# Side-chain swaps in a minibinder against a SocA-like Panacea domain

A tryptophan on one of the target's helices, with leucines and a tyrosine nearby, offers a broad, greasy seat for a binder helix. The target is an antitoxin SocA-like Panacea domain-containing protein, and the binder is a four-helix minibinder of 77 residues.

Target sequence: MPMTALQLGSELVRRSAARNQTVTNLAVQKLAYFAHGWHLALLDRPLVDSAFEAWRYGPVLPQLYHAYKAFGNNPIPPSHALVASQPGAALDDVSSALVERVLELYGSQTTKRLVELSHDPKGPWMPAYSDVNVSSTLGDAAIRDYFRSLQSHQ

Starting binder: NLIDELLKLLRSGDGKSSTKEYIRKVKMFLDRMADRQMKFGGDDPEHRRFLRKLFGRDDDDITDKDFFEDEEKEFRR

Co-folded model of the target and the binder:
């Protein structure tokens, strides 16, 4: 079963802390997007149960943004009630391994780099942000198709 | 296609050993495909120009403070 936005946020903050990496609200939004996108692409099922929206600085889970906005631009403490009170996700071994690998690859990147990657003009952010007649919501199918397109040529 | 092969393995999974092999393949494909993605936005001047227009500043100056301030304006009520 996919996680809630708050469960995914807590999983990412806790797992990052275990890697001695701090994350901010902006960084966790990008990590959530990449984790969800690879989960869709490689496992053919969603990681999170709510939709990303195309915001100016890339894809965002609005519920997670609102929960973490009290931290401003500061690192999100894993010990804070907003994080620690979320029940641990019962991720199967494959999903857990995928999330850990995403954190290993993307969690070492600067926030600036994560933002740049999330704006790929071939990805789902651009049409959702640019088209005033379409919802700013990024569909899971569009996210999945983008991440799958990365298997073919450069 | 590599994704189709991965999905076939997922659907045919039957136990502990198939799970370990499946995890290994998922990691292998993720590494390979993420490497291709991470080359995006490197020396592409058209993309850098687009981002400068979008943010109203050099994308090298983007910080968590900028994100919080810009998005907070949208939700301030």
């Amino acid at each position: 079963m996919p996680m809630t936005a708050l469960q995914l946020g807590s999983e990412l903050v806790r797992r990052s802390a275990a890697r001695n990496q701090t994350v901010t609200n902006l960084a966790v939004q990008k990590l959530a997007y990449f984790a969800h996108g690879w989960h869709l692409a490689l496992l053919d099922r969603p990681l999170v149960d709510s939709a990303f929206e195309a915001w100016r600085y890339g894809p965002v889970l609005p519920q997670l943004y609102h929960a973490y906005k009290a931290f401003g631009n500061n690192p999100i403490p894993p010990s804070h009630a907003l994080v620690a009170s979320q029940p641990g996700a019962a991720l199967d071994d494959v999903s857990s391994a995928l999330v850990e690998r995403v954190l290993e690859l993307y969690g070492s990147q600067t926030t600036k780099r994560l933002v740049e990657l999330s704006h790929d003009p071939k990805g789902p952010w651009m049409p959702a942000y640019s088209d005033v007649n379409v919802s700013s919501t990024l569909g899971d199918a569009a996210i999945r198709d983008y991440f799958r397109s990365l298997q073919s040529h450069q | 296609n590599l994704i189709d092969e991965l999905l076939k393995l997922l659907r045919s999974g039957d136990g502990k050993s198939s799970t370990k092999e499946y995890i290994r393949k998922v990691k292998m494909f993720l590494d390979r495909m993420a490497d291709r993605q991470m080359k995006f936005g490197g020396d592409d001047p058209e993309h850098r120009r687009f981002l400068r227009k979008l943010f109203g500043r050099d994308d090298d100056d983007i910080t968590d403070k900028d994100f919080f301030e810009d998005e907070e304006k949208e939700f301030r009520r």

That tryptophan, the target's Trp38, lies under binder helix 2. Helix 1 meets the target's Leu42 and Leu43, helix 3 its Trp125, and helix 4 its Trp55 and Tyr57. All structures and binding changes here are computed predictions, not laboratory observations. Each variant is built on the incumbent, the best design so far, and its swaps carry forward only if it does better.

## Phe68Asn

Binder Phe68, in helix 4, rests against the target's Lys69 and Gly72. Does Phe68Asn compromise recognition of the target?

No, predicted recognition is about the same. Asn68 hydrogen-bonds to the backbone of Gly72, which may make up for the lost ring.

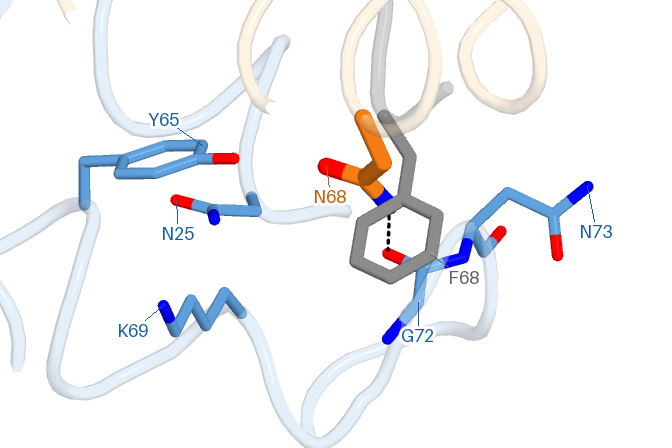
Phe68Asn near target Lys69 and Gly72, with the old side chain gray, the new one orange and target residues blue. Each close-up shows one of several predicted models, with close polar atoms joined by dashes; a bond that most other predictions lack is treated as absent in the text.

## Phe40Ile

Phe40 sits in a binder loop and has no lasting contact with the target. Is the Phe40Ile variant a weaker or stronger partner?

Neither, by prediction. Ile40 touches target Asp120 and makes a backbone hydrogen bond to target Arg113, apparently to little benefit.

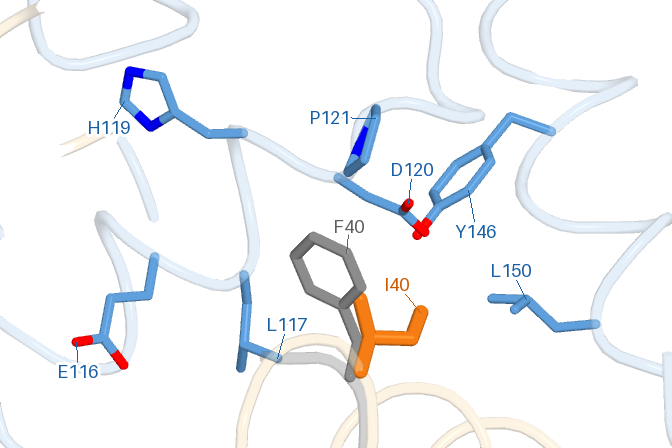
Phe40Ile beside target Leu117, His119 and Asp120.

## Asn1Ser + Phe40Leu

Asn1, at the binder's tip, grazes target Gln151, while Phe40 has no regular partner. Would Asn1Ser + Phe40Leu hurt how the binder sticks?

No, no real effect is expected. Ser1 also only grazes Gln151 and Leu40 finds no firm hold, so the interface hardly changes.

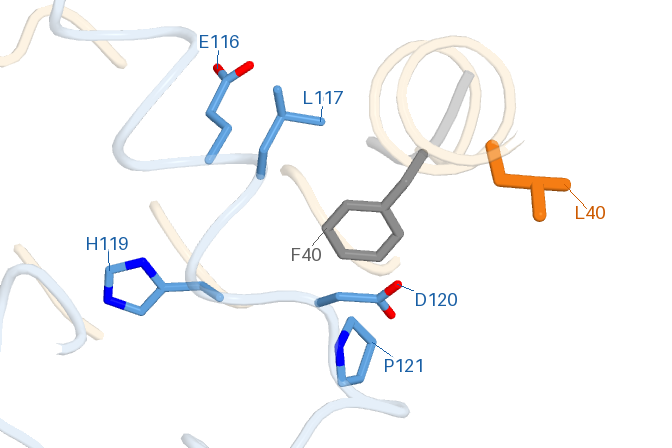
Phe40Leu near target His119, Asp120 and Pro121.

## Ile3His

Ile3, in binder helix 1, lies against target Arg148 and Gln151, with a backbone hydrogen bond to the latter. What happens to binding with Ile3His?

Predicted binding is roughly unchanged. His3 leans on target Asp44 instead, perhaps trading one modest contact patch for another.

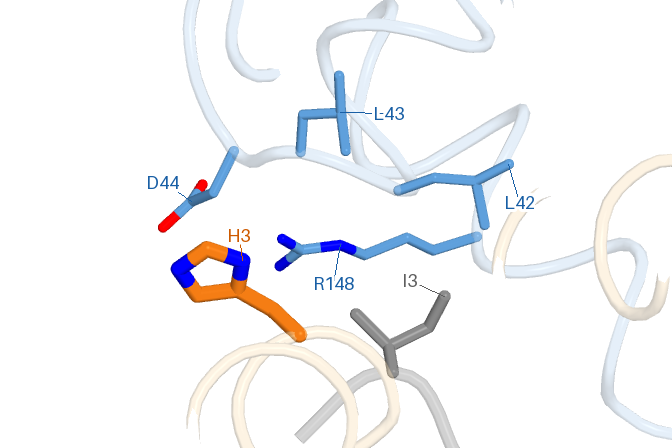
Ile3His near target Asp44 and Arg148, with the old binder laid onto the new pose.

## Arg36His

Arg36, in binder helix 2, hydrogen-bonds to the backbone of target Gln151. If Arg36His goes in, is the complex more or less stable?

Less stable, as modelled. His36 settles among target Trp38, Tyr106, Leu117 and Leu150 and hydrogen-bonds to Tyr106. However, its link to Gln151 is gone, and binder Met33 and Gln37 both lose target Leu150. The ring may gain its place at its neighbours' expense.

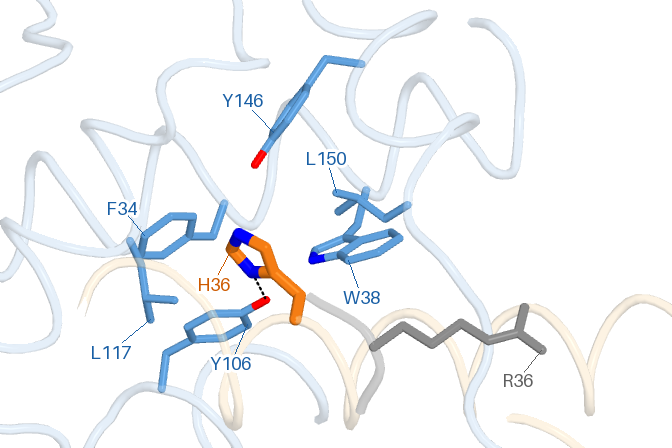
Arg36His among target Trp38, Tyr106 and Leu150, with the old binder laid onto the new pose.

## Leu6Phe + Phe68Asn

Leu6, in binder helix 1, touches target Leu42, and Phe68 touches target Lys69 and Gly72. Is Leu6Phe + Phe68Asn an upgrade over the incumbent?

No, it is a predicted downgrade. Phe6 still meets Leu42, while Asn68 now merely brushes target Tyr65. Since Phe68Asn alone is neutral, suspicion falls on the bulkier Phe6 or on the combination.

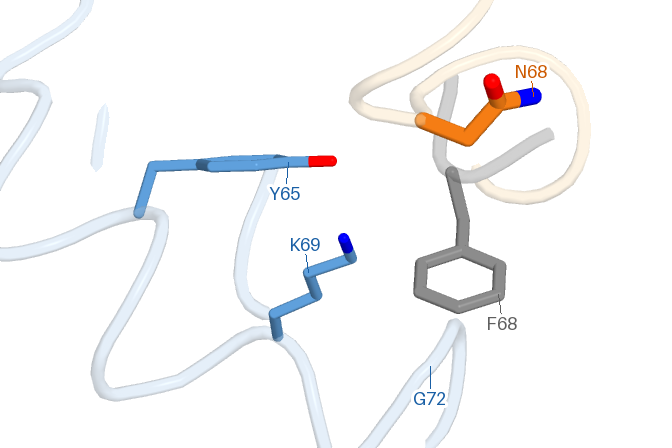
Phe68Asn with target Tyr65, Lys69 and Gly72.

## Asn1Ser + Phe40Ile

Binder Asn1 only skims target Gln151, and the Phe40 ring has no steady partner. Does Asn1Ser + Phe40Ile compromise recognition?

No, computed recognition is unaffected. Ser1 stays marginal, and Ile40 again reaches target Arg113 and Asp120. Those contacts recur but seem to be worth little.

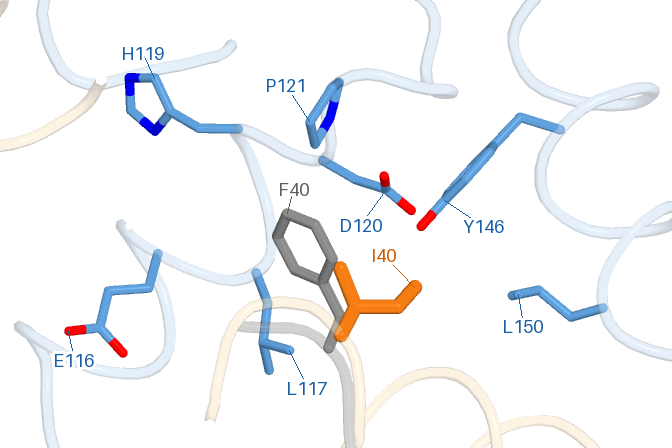
Phe40Ile with target Leu117, Asp120 and Pro121.

## Asp59Phe

Asp59, in the loop between binder helices 3 and 4, sits close to target Glu116, which is also negatively charged. Is the Asp59Phe variant a weaker or stronger partner?

Stronger, the prediction says, and it becomes the incumbent. Phe59 lies across target Lys112, Val115 and Glu116, with a backbone hydrogen bond to Lys112. Binder Gly42 and His47 also gain hydrogen bonds to Glu116. The swap probably both relieves repulsion and covers nonpolar surface, since even lysine and glutamate have hydrocarbon stems on which a ring can rest.

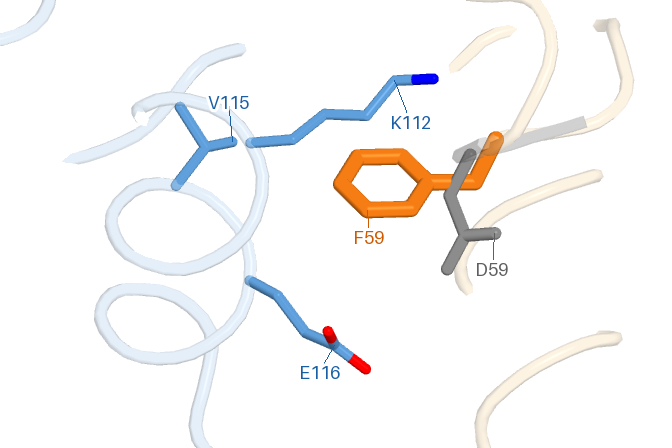
Asp59Phe with target Lys112, Val115 and Glu116.

## Lys27Leu

Lys27, in binder helix 2, just reaches target Ala97. Would Lys27Leu hurt the binder's grip?

No, the modelled grip holds about level. Leu27 nestles against target Ala97 and Arg101, but binder Leu6 and Tyr22 lose target Leu42 and Leu43 respectively, possibly cancelling the gain.

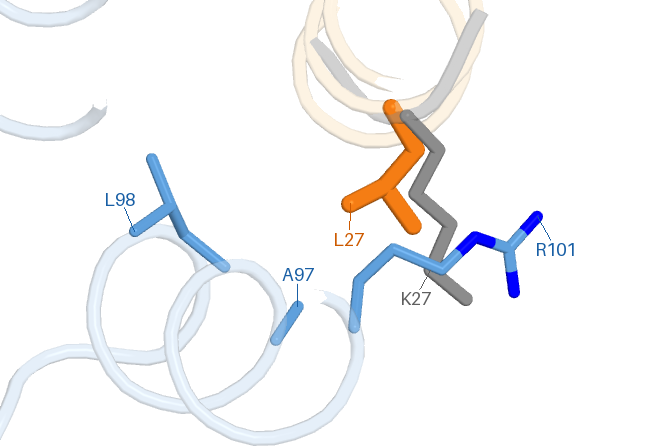
Lys27Leu beside target Ala97, Leu98 and Arg101.

## Lys65Asn + Arg76Val

In binder helix 4, Lys65 brushes target Asn73 and Arg76 makes no lasting contact. What happens to binding with Lys65Asn + Arg76Val?

Nothing much is predicted to happen. Asn65 and Val76 are as loosely engaged as the residues they replace, which likely explains the tolerance.

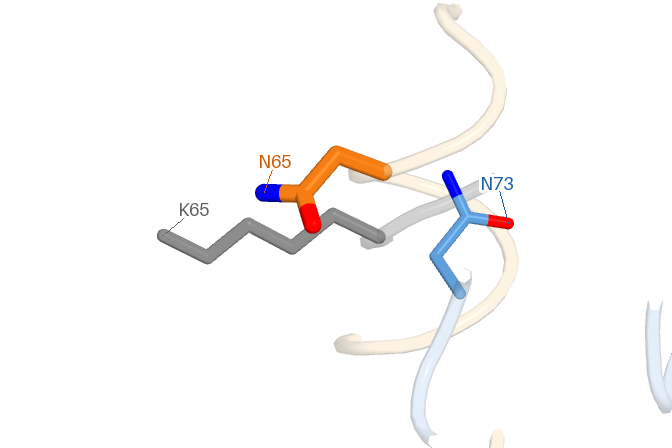
Lys65Asn near target Asn73.

## Leu7Lys + Phe55Arg

Leu7, in binder helix 1, touches target Asp44, while Phe55, in helix 3, rests on target Arg56 and Tyr57. With Leu7Lys + Phe55Arg, is the complex more or less stable?

It is predicted to be less stable. Lys7 loses touch with the target. Arg55 keeps Tyr57 and makes a backbone hydrogen bond to Arg56, but brings positive charge near that arginine. Repulsion or lost nonpolar contact could be responsible, and neither swap is tested alone.

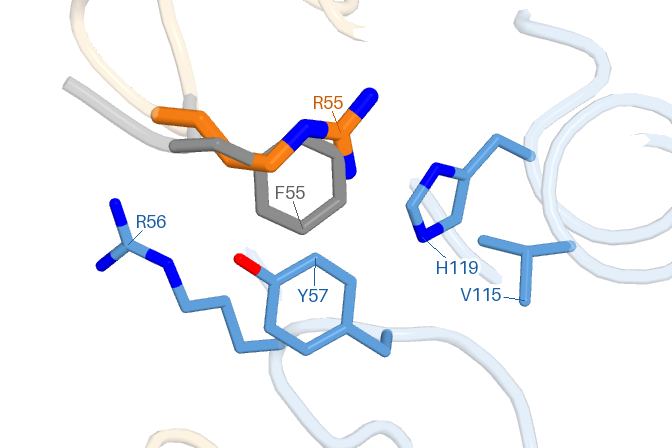
Phe55Arg beside target Arg56 and Tyr57.

## Phe50Tyr

Phe50, in binder helix 3, sits against target Trp125 and Met126. Is Phe50Tyr an upgrade for binding?

No, it is computed to be a sideways move. Tyr50 hydrogen-bonds to the backbone of target His119 and touches Pro121 and Met126. Giving up Trp125 may offset the new bond.

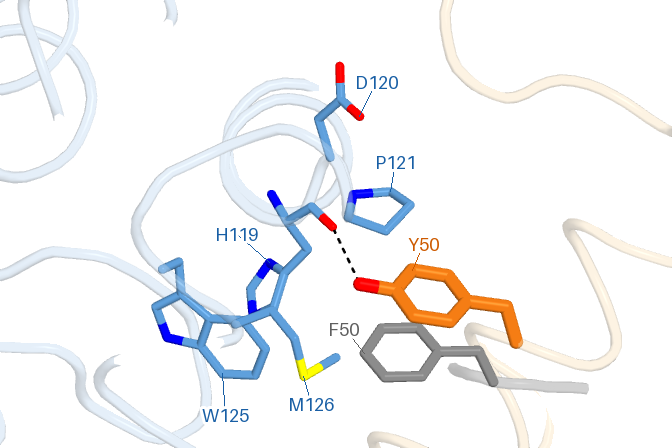
Phe50Tyr among target His119, Pro121, Trp125 and Met126.

## Leu51Val + Leu54Val

In binder helix 3, Leu51 grazes target Glu116. Leu54 fits against target Arg56, Trp125 and Tyr129, with a backbone hydrogen bond to Arg56. Does Leu51Val + Leu54Val compromise recognition?

Yes, predicted recognition suffers. Val51 has no steady partner and Val54 retains only Trp125. Valine is shorter than leucine and less comfortable in a helix, so reach and helix stability may both matter, though the blame cannot be divided between the swaps.

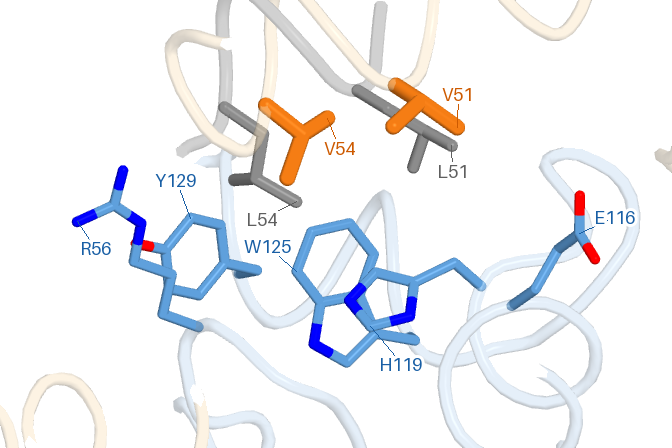
Leu51Val + Leu54Val with target Arg56, Glu116, Trp125 and Tyr129.

## Glu71Phe

In the incumbent, Glu71 of helix 4 only skims target Tyr65. Is the Glu71Phe variant a weaker or stronger partner?

Apparently neither, as modelled. Phe71 enters a largely nonpolar patch that includes target Leu26, Trp55, Tyr57, Val60 and Tyr65. Losses elsewhere may balance this, as binder Gln37 stops resting on target Tyr106 and binder Phe59 leaves target Val115.

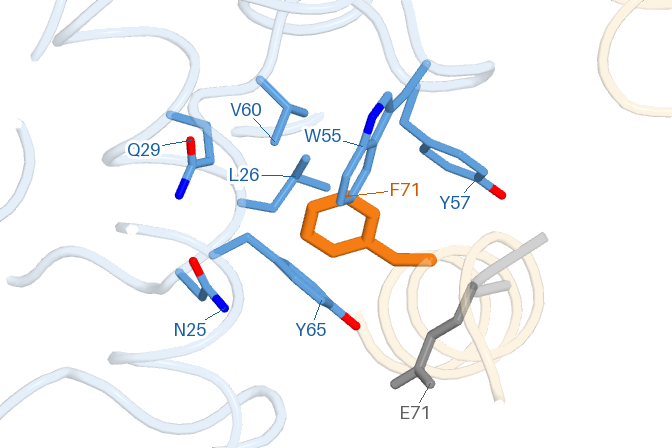
Glu71Phe among target Trp55, Tyr57 and Tyr65, with the old binder laid onto the new pose.

## Glu74Phe

Glu74, in binder helix 4, lies against target Trp55. Would Glu74Phe hurt how the binder sticks?

No, little change is expected. Phe74 meets target Arg56 and Tyr57 instead, which looks like an even exchange.

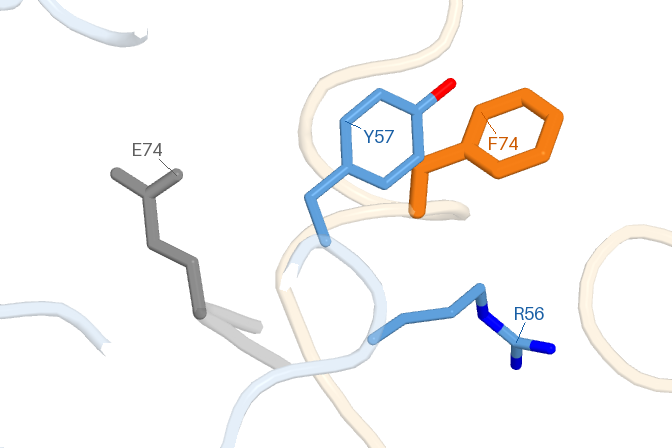
Glu74Phe near target Arg56 and Tyr57, with the old binder laid onto the new pose.

## Ile3Val

The incumbent's Ile3, in helix 1, leans on target Arg148. What happens to binding with Ile3Val?

Computed binding stays much the same. Val3 still reaches Arg148, so isoleucine's extra carbon seems dispensable.

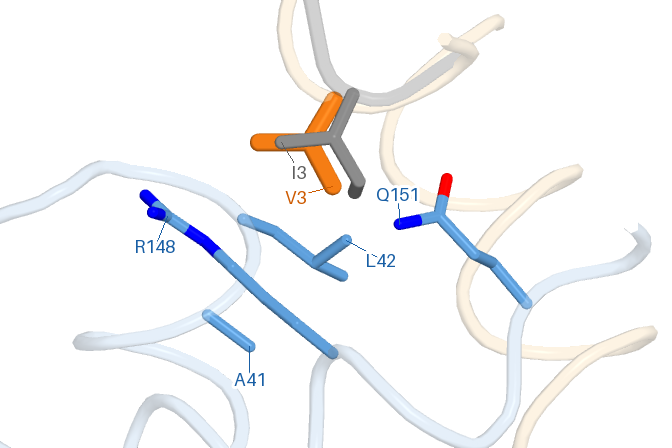
Ile3Val with target Leu42, Arg148 and Gln151.

## Asp64Glu

Asp64, in binder helix 4, lightly touches target Asn73 and Thr111. If Asp64Glu goes in, is the complex more or less stable?

About equally stable, by prediction. The longer Glu64 hydrogen-bonds to target Thr24 and Thr111, but such bonds may do little more than replace bonds to water.

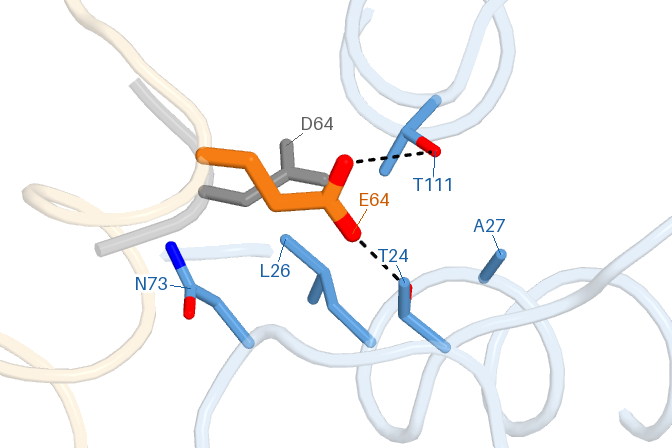
Asp64Glu near target Thr24, Asn73 and Thr111.

## Arg76Lys

Arg76, near the end of binder helix 4, has no regular partner on the target. Is Arg76Lys an upgrade over the incumbent?

No, the prediction is a sideways move. Lys76 keeps the charge and is equally unengaged, so the target presumably sees little difference.

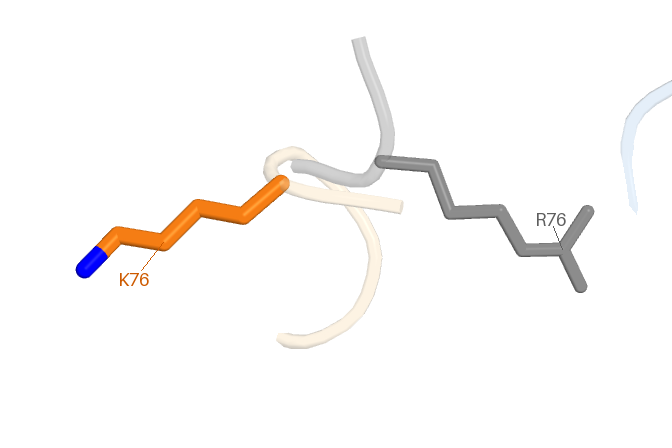
Arg76Lys, with the old binder laid onto the new pose and no target residue close enough to draw.

## Val26Met + Met38Phe

In binder helix 2, Val26 touches target Leu98. Met38 lies on target Leu105, Tyr106 and Gln109, with a backbone hydrogen bond to Arg113. Does Val26Met + Met38Phe compromise recognition?

No, predicted recognition improves, and this variant becomes the incumbent. Met26 spans target Ala97 and Leu98, while Phe38 keeps the old partners and adds target Leu117. In helix 1, binder Leu2 and Ile3 gain backbone hydrogen bonds to target Gln151, and Arg11 forms a salt bridge with target Asp44, although Leu6 slips off target Leu42. The larger side chains plausibly fill the nonpolar surface better, but neither can be credited alone.

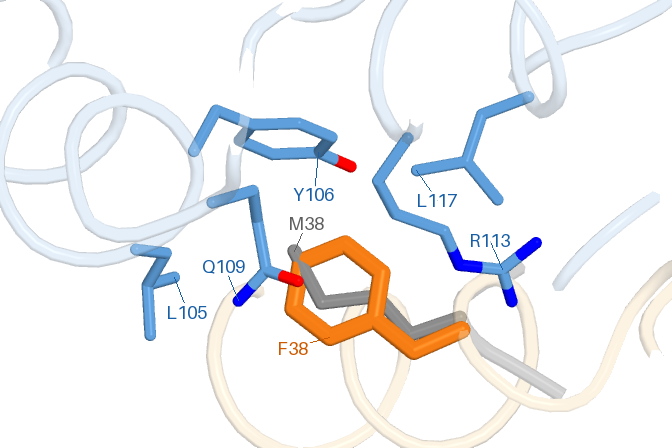
Met38Phe among target Leu105, Tyr106, Gln109 and Leu117.

## Val26Met + Met38Phe + Asp59Phe

The best design overall carries these three swaps. It is predicted to be far better than the starting binder, and its interface is modelled with confidence.

Final binder: NLIDELLKLLRSGDGKSSTKEYIRKMKMFLDRMADRQFKFGGDDPEHRRFLRKLFGRDFDDITDKDFFEDEEKEFRR

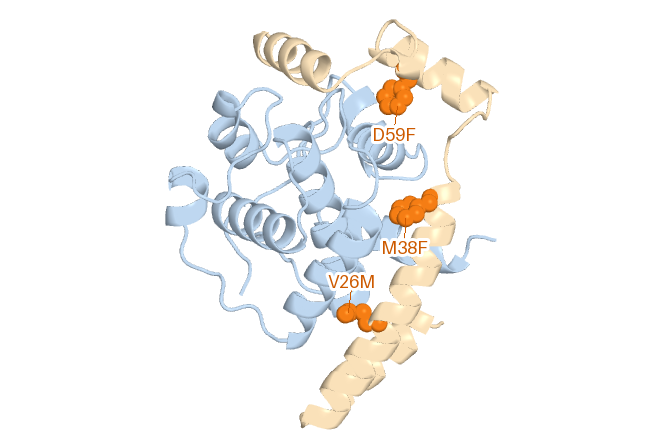
The whole final complex, with the target pale blue, the binder pale orange and side chains that differ from the start as orange spheres.

## What does this target want from a binder?

The predictions favor a nonpolar face on helix 2. Binder Phe29, Leu30 and Met33 cover target Trp38, and the larger Met26 and Phe38, introduced together, extend that face. Polar links flank it, from binder Asp31 to target Arg101, Gln37 to target Tyr106 and Tyr146, and Arg36 to the target backbone around Gln151.

They also favor an aromatic ring over an acid at binder position 59, beside target Glu116. In helix 3, binder Phe50, Leu54 and Phe55 supply large hydrophobic side chains for target Trp125, Tyr129 and Tyr57, with tyrosine acceptable at 50. Binder Phe67 seats helix 4 against target Leu26, Tyr57 and Tyr65.

The predictions disfavor Arg36His and the pairs Leu6Phe + Phe68Asn, Leu7Lys + Phe55Arg and Leu51Val + Leu54Val. Binder positions 1, 3, 40, 65 and 76 tolerate the swaps tried, and added contacts at 27, 64 or 71 bring no clear predicted gain, so a new contact is best judged alongside what it displaces.